# Mutations in a nanobody designed against serine acetyltransferase

Target, serine acetyltransferase from the Terrabacteria group: MSVNSKIGKGLYIGHPFAITINPESIIGENCNIHKGVTIGQENRGKKKGTPSIGNEVWIGINSTIVGNVRIGNDVLISANSFVNFDVPDHSIVIGNPGKIIPKENATKDYINNKYNDTCK

Starting nanobody (both chains numbered sequentially): QVQLVETGGGLVQAGGSLRLSCAASGNFFSIRIWGWFRQAPGKQRELVAAIIGESDTYYADSVKGRFTISRDNTKGSVYLQMNSLKPEDTAVYYCAALAIDDRGESDLYWGRGTQVTVSS

A model of the two together, with the target as the first chain:
Amino acid sequence: MSVNSKIGKGLYIGHPFAITINPESIIGENCNIHKGVTIGQENRGKKKGTPSIGNEVWIGINSTIVGNVRIGNDVLISANSFVNFDVPDHSIVIGNPGKIIPKENATKDYINNKYNDTCK
Amino acid sequence: QVQLVETGGGLVQAGGSLRLSCAASGNFFSIRIWGWFRQAPGKQRELVAAIIGESDTYYADSVKGRFTISRDNTKGSVYLQMNSLKPEDTAVYYCAALAIDDRGESDLYWGRGTQVTVSS
């Protein structure tokens, strides 16, 4: 993970293996990033650039977020997703190709319960 | 680990009905989101319906009012009741399940698919 990324407070990385975050990326508060996740640059086209990720975003194992896209707040990105499109606030992304399901409190029980093992 | 098996596909005339079933084996108590996807020849796989938690449902616009997703919590099963079928509903239908365990580890499981063919 690049130390040059602009990352908000409360980031949880449960297992840092194979996590790649482009240094130009922006990541908000209280995000959970799981193993095998890539947050990367797109070099061509309308989505040239790096992602901007909001607050309370849960990113499942082996998912890829690339390009100048905005991931909103309260977004759950399911395992093995490829995301090169904008995702609104309060969403679940599932499937391949990724599909957006609107959902209030999409991450509530997952982020609040998962950035830290309970009190070992 | 979860394995998914779809049943209930077949050949039906336009206007008819089919009920698809998907049964999970293994640790299905961790399944948080069920989905039905479909893929017609030469097309990308698309989300048809999903159920989040116990009763929060989502339907693609093309199937709203005709298809109903439901689940059986005790059997680890999800169903898709398909009414008023049209030739354009012809596809292989896939069951998908997003499992998230108590530690936040996740995976997205897929069935092998069941063919639905709607004749005009």

None of these binders was made or assayed, and all structures and binding effects are computational predictions.

## I33W, I100K, G104H and D107W

Together, I33->W, I100->K, G104->H and D107->W were predicted to be strongly deleterious. In the parent, here the starting nanobody, CDR1 residue I33 lay against target I92 and I94, and CDR3 residue I100 against target W58 and Y110. G104 and D107 only grazed the target. The mutant could not be placed reliably, perhaps because of added bulk or a charge replacing a hydrophobic contact.

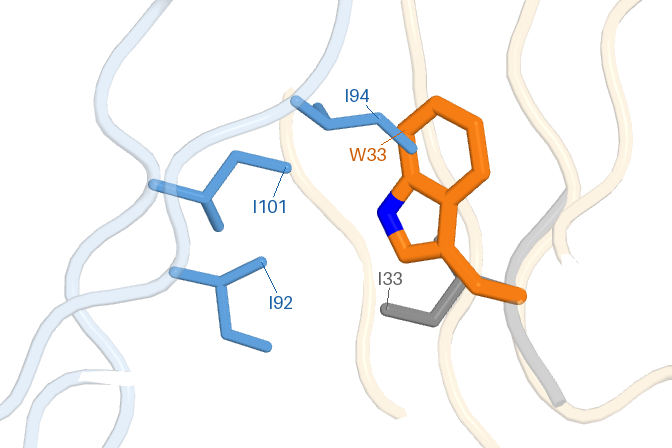
I33->W overlaid on the parent pose near target I92, I94 and I101, with the old side chain gray, the new one orange and target residues blue. These views use one predicted model apiece and draw its polar contacts as dashes; the text goes by what most predictions agree on, which may be fewer bonds.

## L98R, I100W and D101E

With L98->R, I100->W and D101->E in CDR3, predicted affinity fell sharply. L98 had contacted target S78 and I100 the target's aromatic W58 and Y110, whereas D101 had no stable partner. No dependable complex emerged. Arginine may have been difficult to bury at position 98, although the tryptophan could also have been responsible.

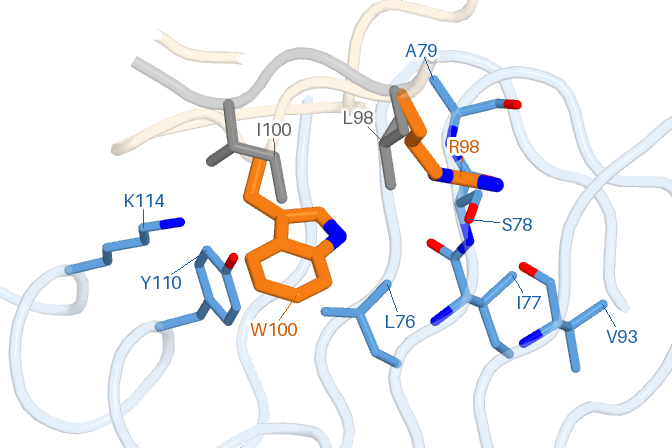
I100->W and L98->R overlaid on the parent pose near target L76, S78 and Y110.

## I52Y and S106T

The pair I52->Y and S106->T greatly decreased predicted affinity. CDR2 residue I52 had rested on target I92, and CDR3 residue S106 on target W58. The mutant's binding mode was unresolved. Tyrosine might not fit the space occupied by isoleucine, but its effect was not separated from that of the threonine.

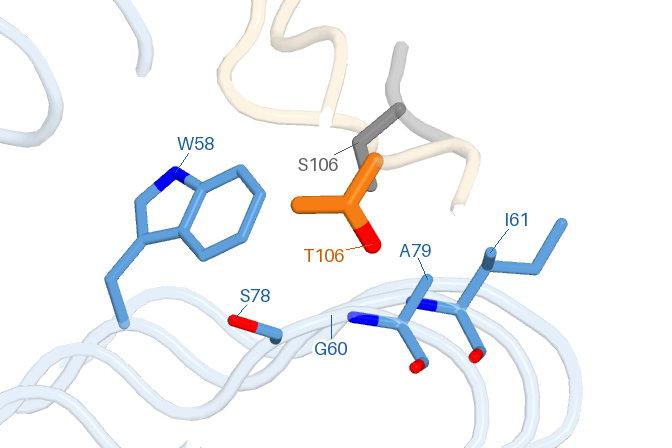
S106->T overlaid on the parent pose near target W58, I61 and A79.

## R32K and S106Y

Predicted affinity rose with R32->K and S106->Y, and this design became the parent. In CDR1, K32 kept the arginine's contact with target Y110. Y106 reached both target W58 and Y110, where serine had reached only W58. Binder I100 gave up those same partners, while E105 and D107 gained contact with target I61. An aromatic ring meeting aromatic neighbors plausibly explained the gain, though the lysine may have contributed.

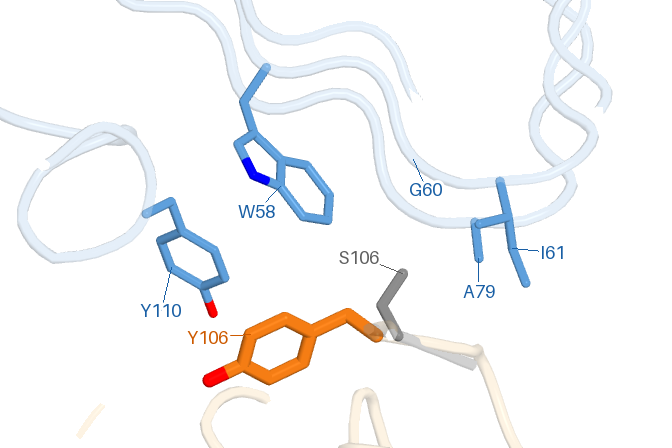
S106->Y beside target W58, I61 and Y110.

## E54D and Y58F

The CDR2 mutations E54->D and Y58->F were predicted to be neutral and were not carried forward. Neither acidic residue at 54 engaged the target steadily. F58 retained the tyrosine's contact with target I101 and added P102, while K32 lost target Y110. The hydroxyl at 58 therefore appeared dispensable on this nonpolar surface.

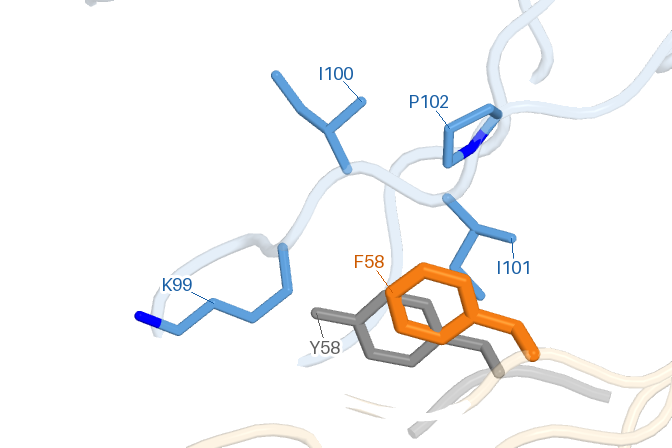
Y58->F beside target I101 and P102.

## K32N, I33N and Y58H

Introducing K32->N, I33->N and Y58->H caused a large drop in predicted affinity. The parent residues had contacted target Y110, I92 and I101, respectively, and the mutant yielded no trustworthy pose. Polar groups at 33 and 58 were probably poor partners for the target's isoleucines.

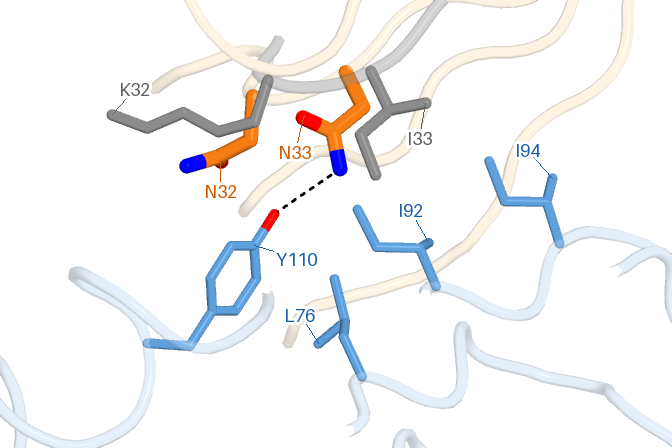
I33->N and K32->N with target I92, I94 and Y110.

## K32E, D56R, Y106V and D107N

The combination of K32->E, D56->R, Y106->V and D107->N was predicted to be highly deleterious. In the parent, CDR2 residue D56 formed a salt bridge with target K103, D107 hydrogen-bonded to target N80, and K32 and Y106 both met target Y110. The mutant's placement was uncertain. Arginine at 56 would be expected to repel K103, and valine lacked the tyrosine's reach, so several explanations were possible.

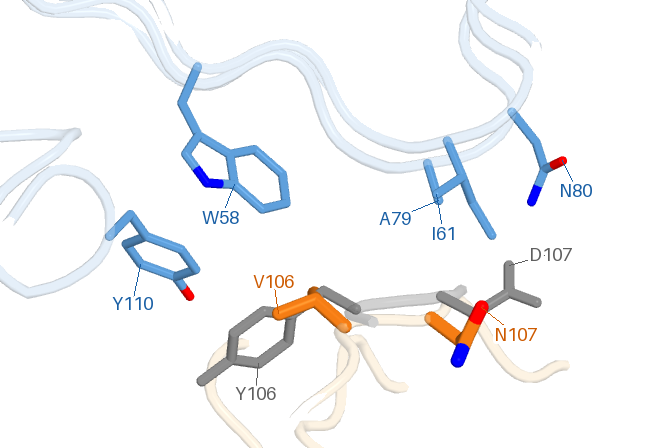
Y106->V and D107->N overlaid on the parent pose near target W58, N80 and Y110.

## I52W and E105T

Predicted affinity decreased markedly with I52->W and E105->T. I52 had been nestled among target I92, I101 and K103, and CDR3 residue E105 had touched target I61. No reliable complex was obtained. As with the earlier tyrosine, a large ring may have crowded the site around position 52.

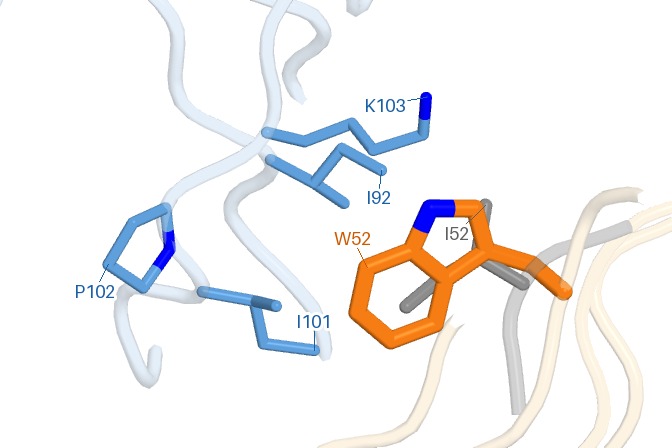
I52->W overlaid on the parent pose near target I92, I101 and K103.

## L98T and D107S

L98->T with D107->S was predicted to be deleterious. Leucine had contacted target S78 and Y110, whereas threonine only brushed S78 and I94. Serine at 107 lost the hydrogen bond to target N80 and scarcely reached I61. Both replacements were smaller and probably left the interface less well filled.

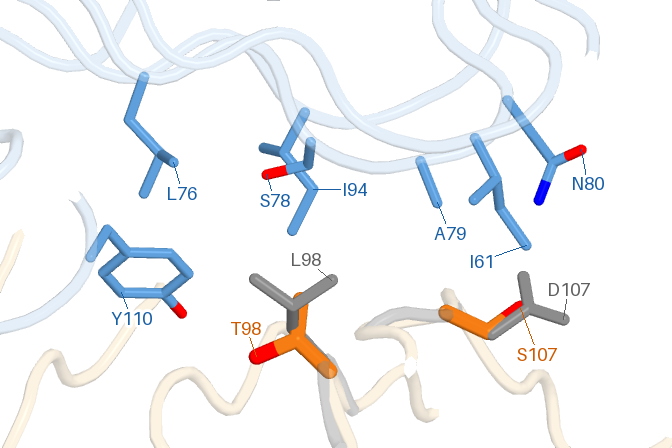
L98->T and D107->S with target I61, S78, N80 and Y110.

## Y58N, L98A and Y106N

With Y58->N, L98->A and Y106->N, predicted affinity fell steeply. The binder shifted, and N58 exchanged target I101 for P102, hydrogen-bonding to its backbone. A98 met target I94 instead of S78 and Y110, and N106 lost target W58 and Y110. Binder I100 gained target L76 and Y110, but K32 and framework F37 lost their contacts. The new interactions apparently could not replace those of the larger side chains.

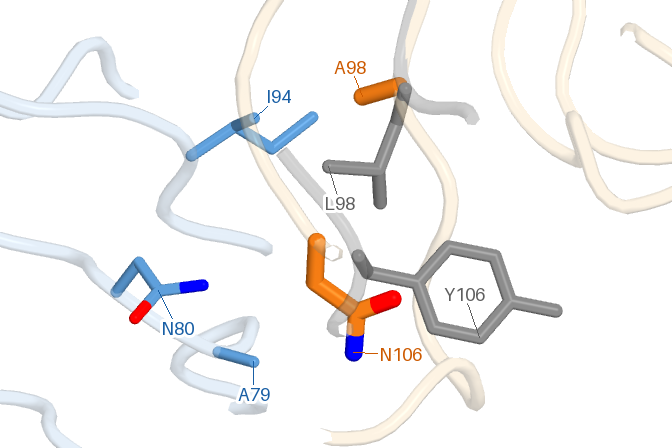
Y106->N and L98->A near target A79, N80 and I94, with the parent overlaid on the new pose.

## F29R, D102E and Y106S

Predicted affinity decreased with F29->R, D102->E and Y106->S. Positions 29 (CDR1) and 102 (CDR3) had no stable target contact before or after. The restored S106 only skimmed target W58 and missed Y110. Binder I100 returned to those two residues, and E105 and D107 left target I61. This reversal of the earlier rearrangement supported, without proving, a role for Y106 in organizing CDR3.

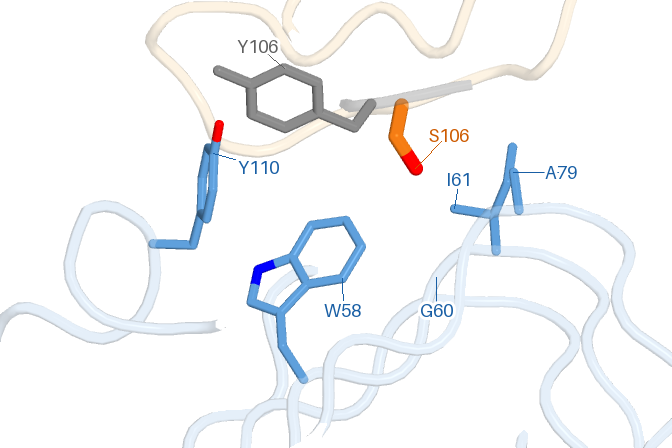
Y106->S beside target W58, I61 and Y110.

## I52Y and D56Y

The double mutation I52->Y and D56->Y was predicted to be severely deleterious. Both parent residues had contacted target K103, and I52 also met I92 and I101. The mutant could not be positioned with confidence. It combined extra bulk at 52 with removal of the charge needed for the salt bridge, and either might have sufficed.

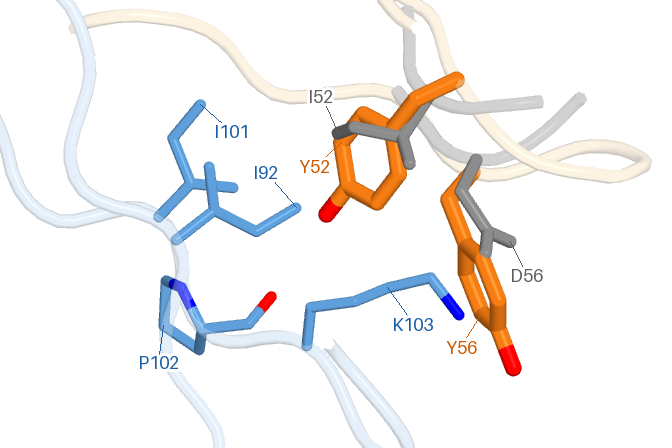
I52->Y and D56->Y overlaid on the parent pose near target I92, I101 and K103.

## I33Y, E105F, Y106V and L108M

A large fall in predicted affinity followed I33->Y, E105->F, Y106->V and L108->M. I33 and CDR3 residue L108 had covered target I92 and I94, respectively, while E105 met I61 and Y106 met W58 and Y110. No credible pose remained. Crowding at 33 and loss of the ring at 106 were both plausible causes.

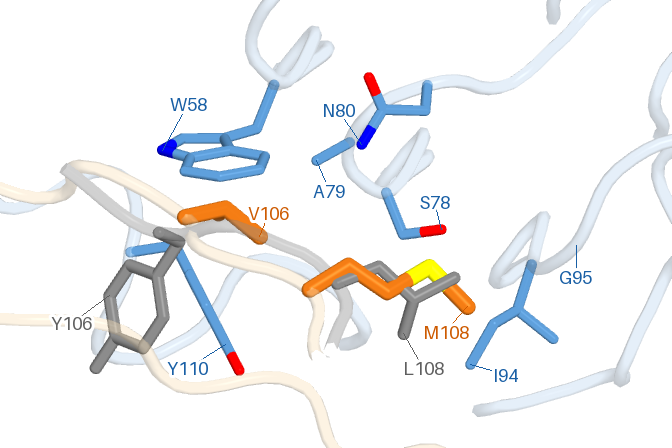
Y106->V and L108->M overlaid on the parent pose near target W58, I94 and Y110.

## I33E, Y58M and Y106T

I33->E, Y58->M and Y106->T lowered predicted affinity substantially. The nanobody adopted a different pose, in which E33 left target I92 and hydrogen-bonded to S78. M58 contacted target I94 as well as I101, and T106 lay loosely by target H34, K35 and I61, away from W58 and Y110. A carboxylate's poor fit against isoleucine may have encouraged the move.

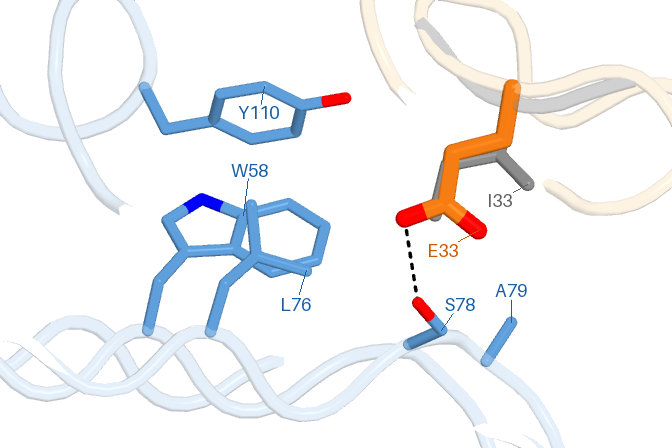
I33->E near target W58, L76 and S78, with the parent overlaid on the new pose.

## I52W, E105N, Y106F and D107L

The set I52->W, E105->N, Y106->F and D107->L was predicted to be strongly deleterious. It enlarged the residue facing target I92, altered both contacts with target I61 and removed the side chain that hydrogen-bonded to N80. The resulting complex was poorly defined. Because I52->W had already accompanied a large loss, this design revealed little about whether phenylalanine could serve against target W58 and Y110.

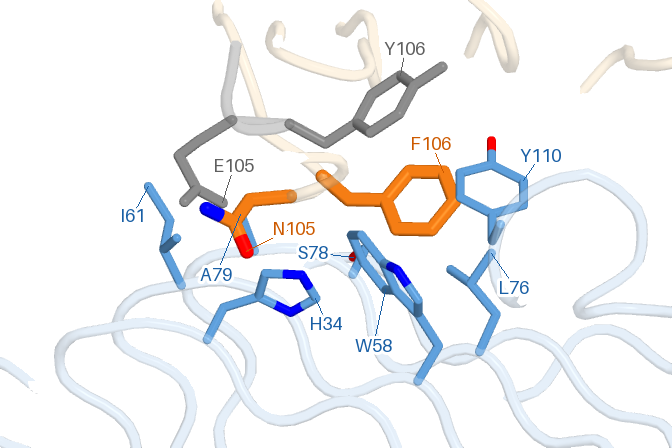
Y106->F and E105->N overlaid on the parent pose near target W58, I61 and Y110.

## K32G and E105P

Predicted affinity was essentially unchanged by K32->G and E105->P, and the parent was kept. Glycine largely lost the contact with target Y110, while proline preserved that with target I61. Unless the effects cancelled, neither the lysine's nor the glutamate's charge mattered much.

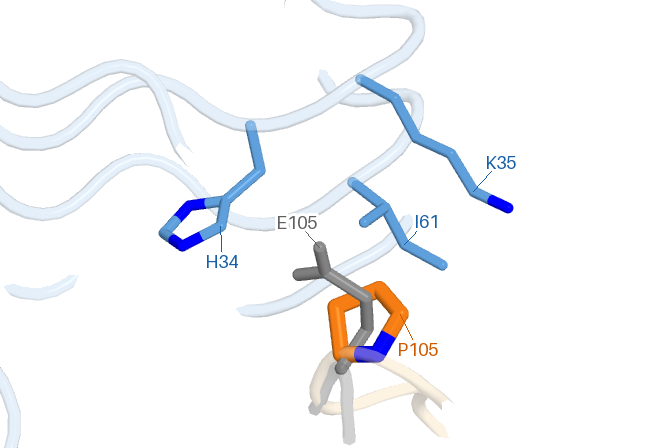
E105->P beside target H34, K35 and I61.

## E54D, L98F and D107Y

Together, E54->D, L98->F and D107->Y were predicted to be beneficial, and all were carried into a new parent. F98 kept target S78 and Y110 and added W58. Y107 retained target I61 but lost the hydrogen bond to N80, and D54 had no steady partner. Framework Q44 gained a hydrogen bond to target K99, while E105 left I61. Fuller aromatic packing at 98 was a likely contributor, although it was not examined alone.

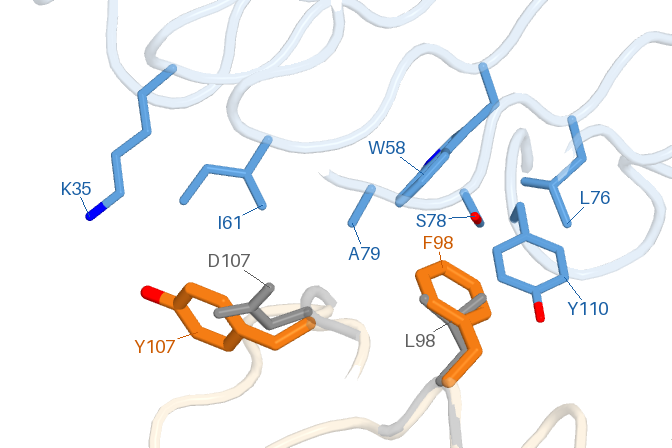
L98->F and D107->Y with target W58, I61, S78 and Y110.

## F29R, Y58F, I100L and Y107D

Predicted affinity increased with F29->R, Y58->F, I100->L and Y107->D, and all were retained. D107 recovered the hydrogen bond to target N80 while still touching I61. F58 met target I101 and P102 as tyrosine had, and positions 29 and 100 remained without stable contacts. Q44 lost target P97 and K99. Since Y58->F had earlier been part of a neutral pair, the restored hydrogen bond was the most evident explanation, though an unproven one.

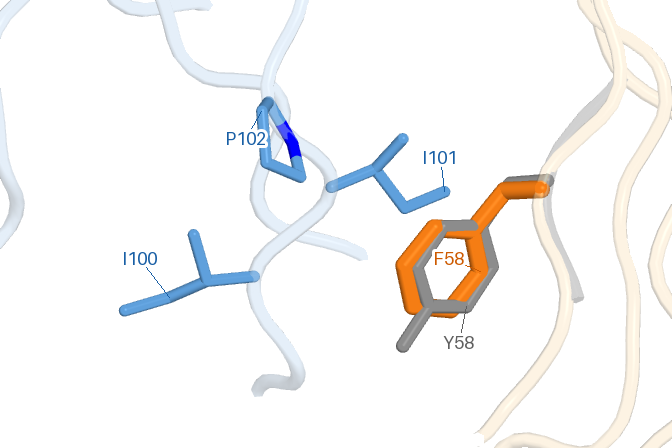
Y58->F beside target I100, I101 and P102.

## Final design and target preferences

This last design was the best overall, with a confidently modelled interface and predicted affinity far above that of the starting nanobody. It carried F29->R, R32->K, E54->D, Y58->F, L98->F, I100->L and S106->Y.

Final sequence: QVQLVETGGGLVQAGGSLRLSCAASGNFRSIKIWGWFRQAPGKQRELVAAIIGDSDTFYADSVKGRFTISRDNTKGSVYLQMNSLKPEDTAVYYCAAFALDDRGEYDLYWGRGTQVTVSS

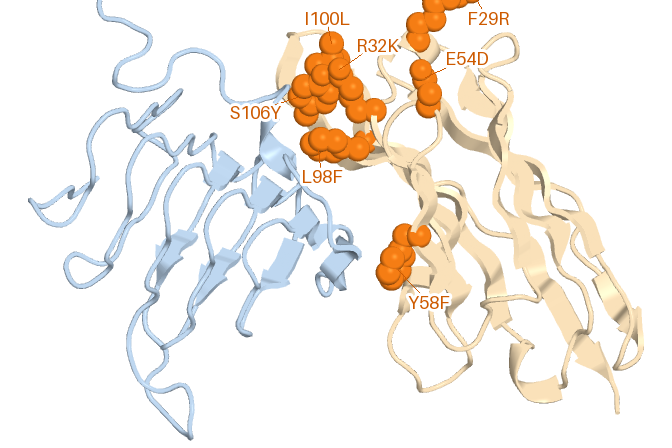
The final complex, with the target pale blue, the binder pale orange and side chains differing from the start shown as orange spheres.

The predictions favored aromatic residues at binder positions 98 and 106, facing target W58 and Y110. Against the target strands bearing I92, I94 and I101, they favored keeping compact aliphatic I33 and I52, with phenylalanine or tyrosine at 58. Binder L108 and framework F37, L47 and W110 completed this largely hydrophobic surface. Aspartates were preferred at 56, for the salt bridge to target K103, and at 107, for the hydrogen bond to target N80. Positions 32, 54 and 105 appeared more tolerant.

The predictions disfavored large rings at 33 or 52, polar residues at 33 or 58, small residues at 98 or 106, arginine at 98, and loss of the negative charge at 56. Each was seen only alongside other mutations, so these remain inferences from combined effects.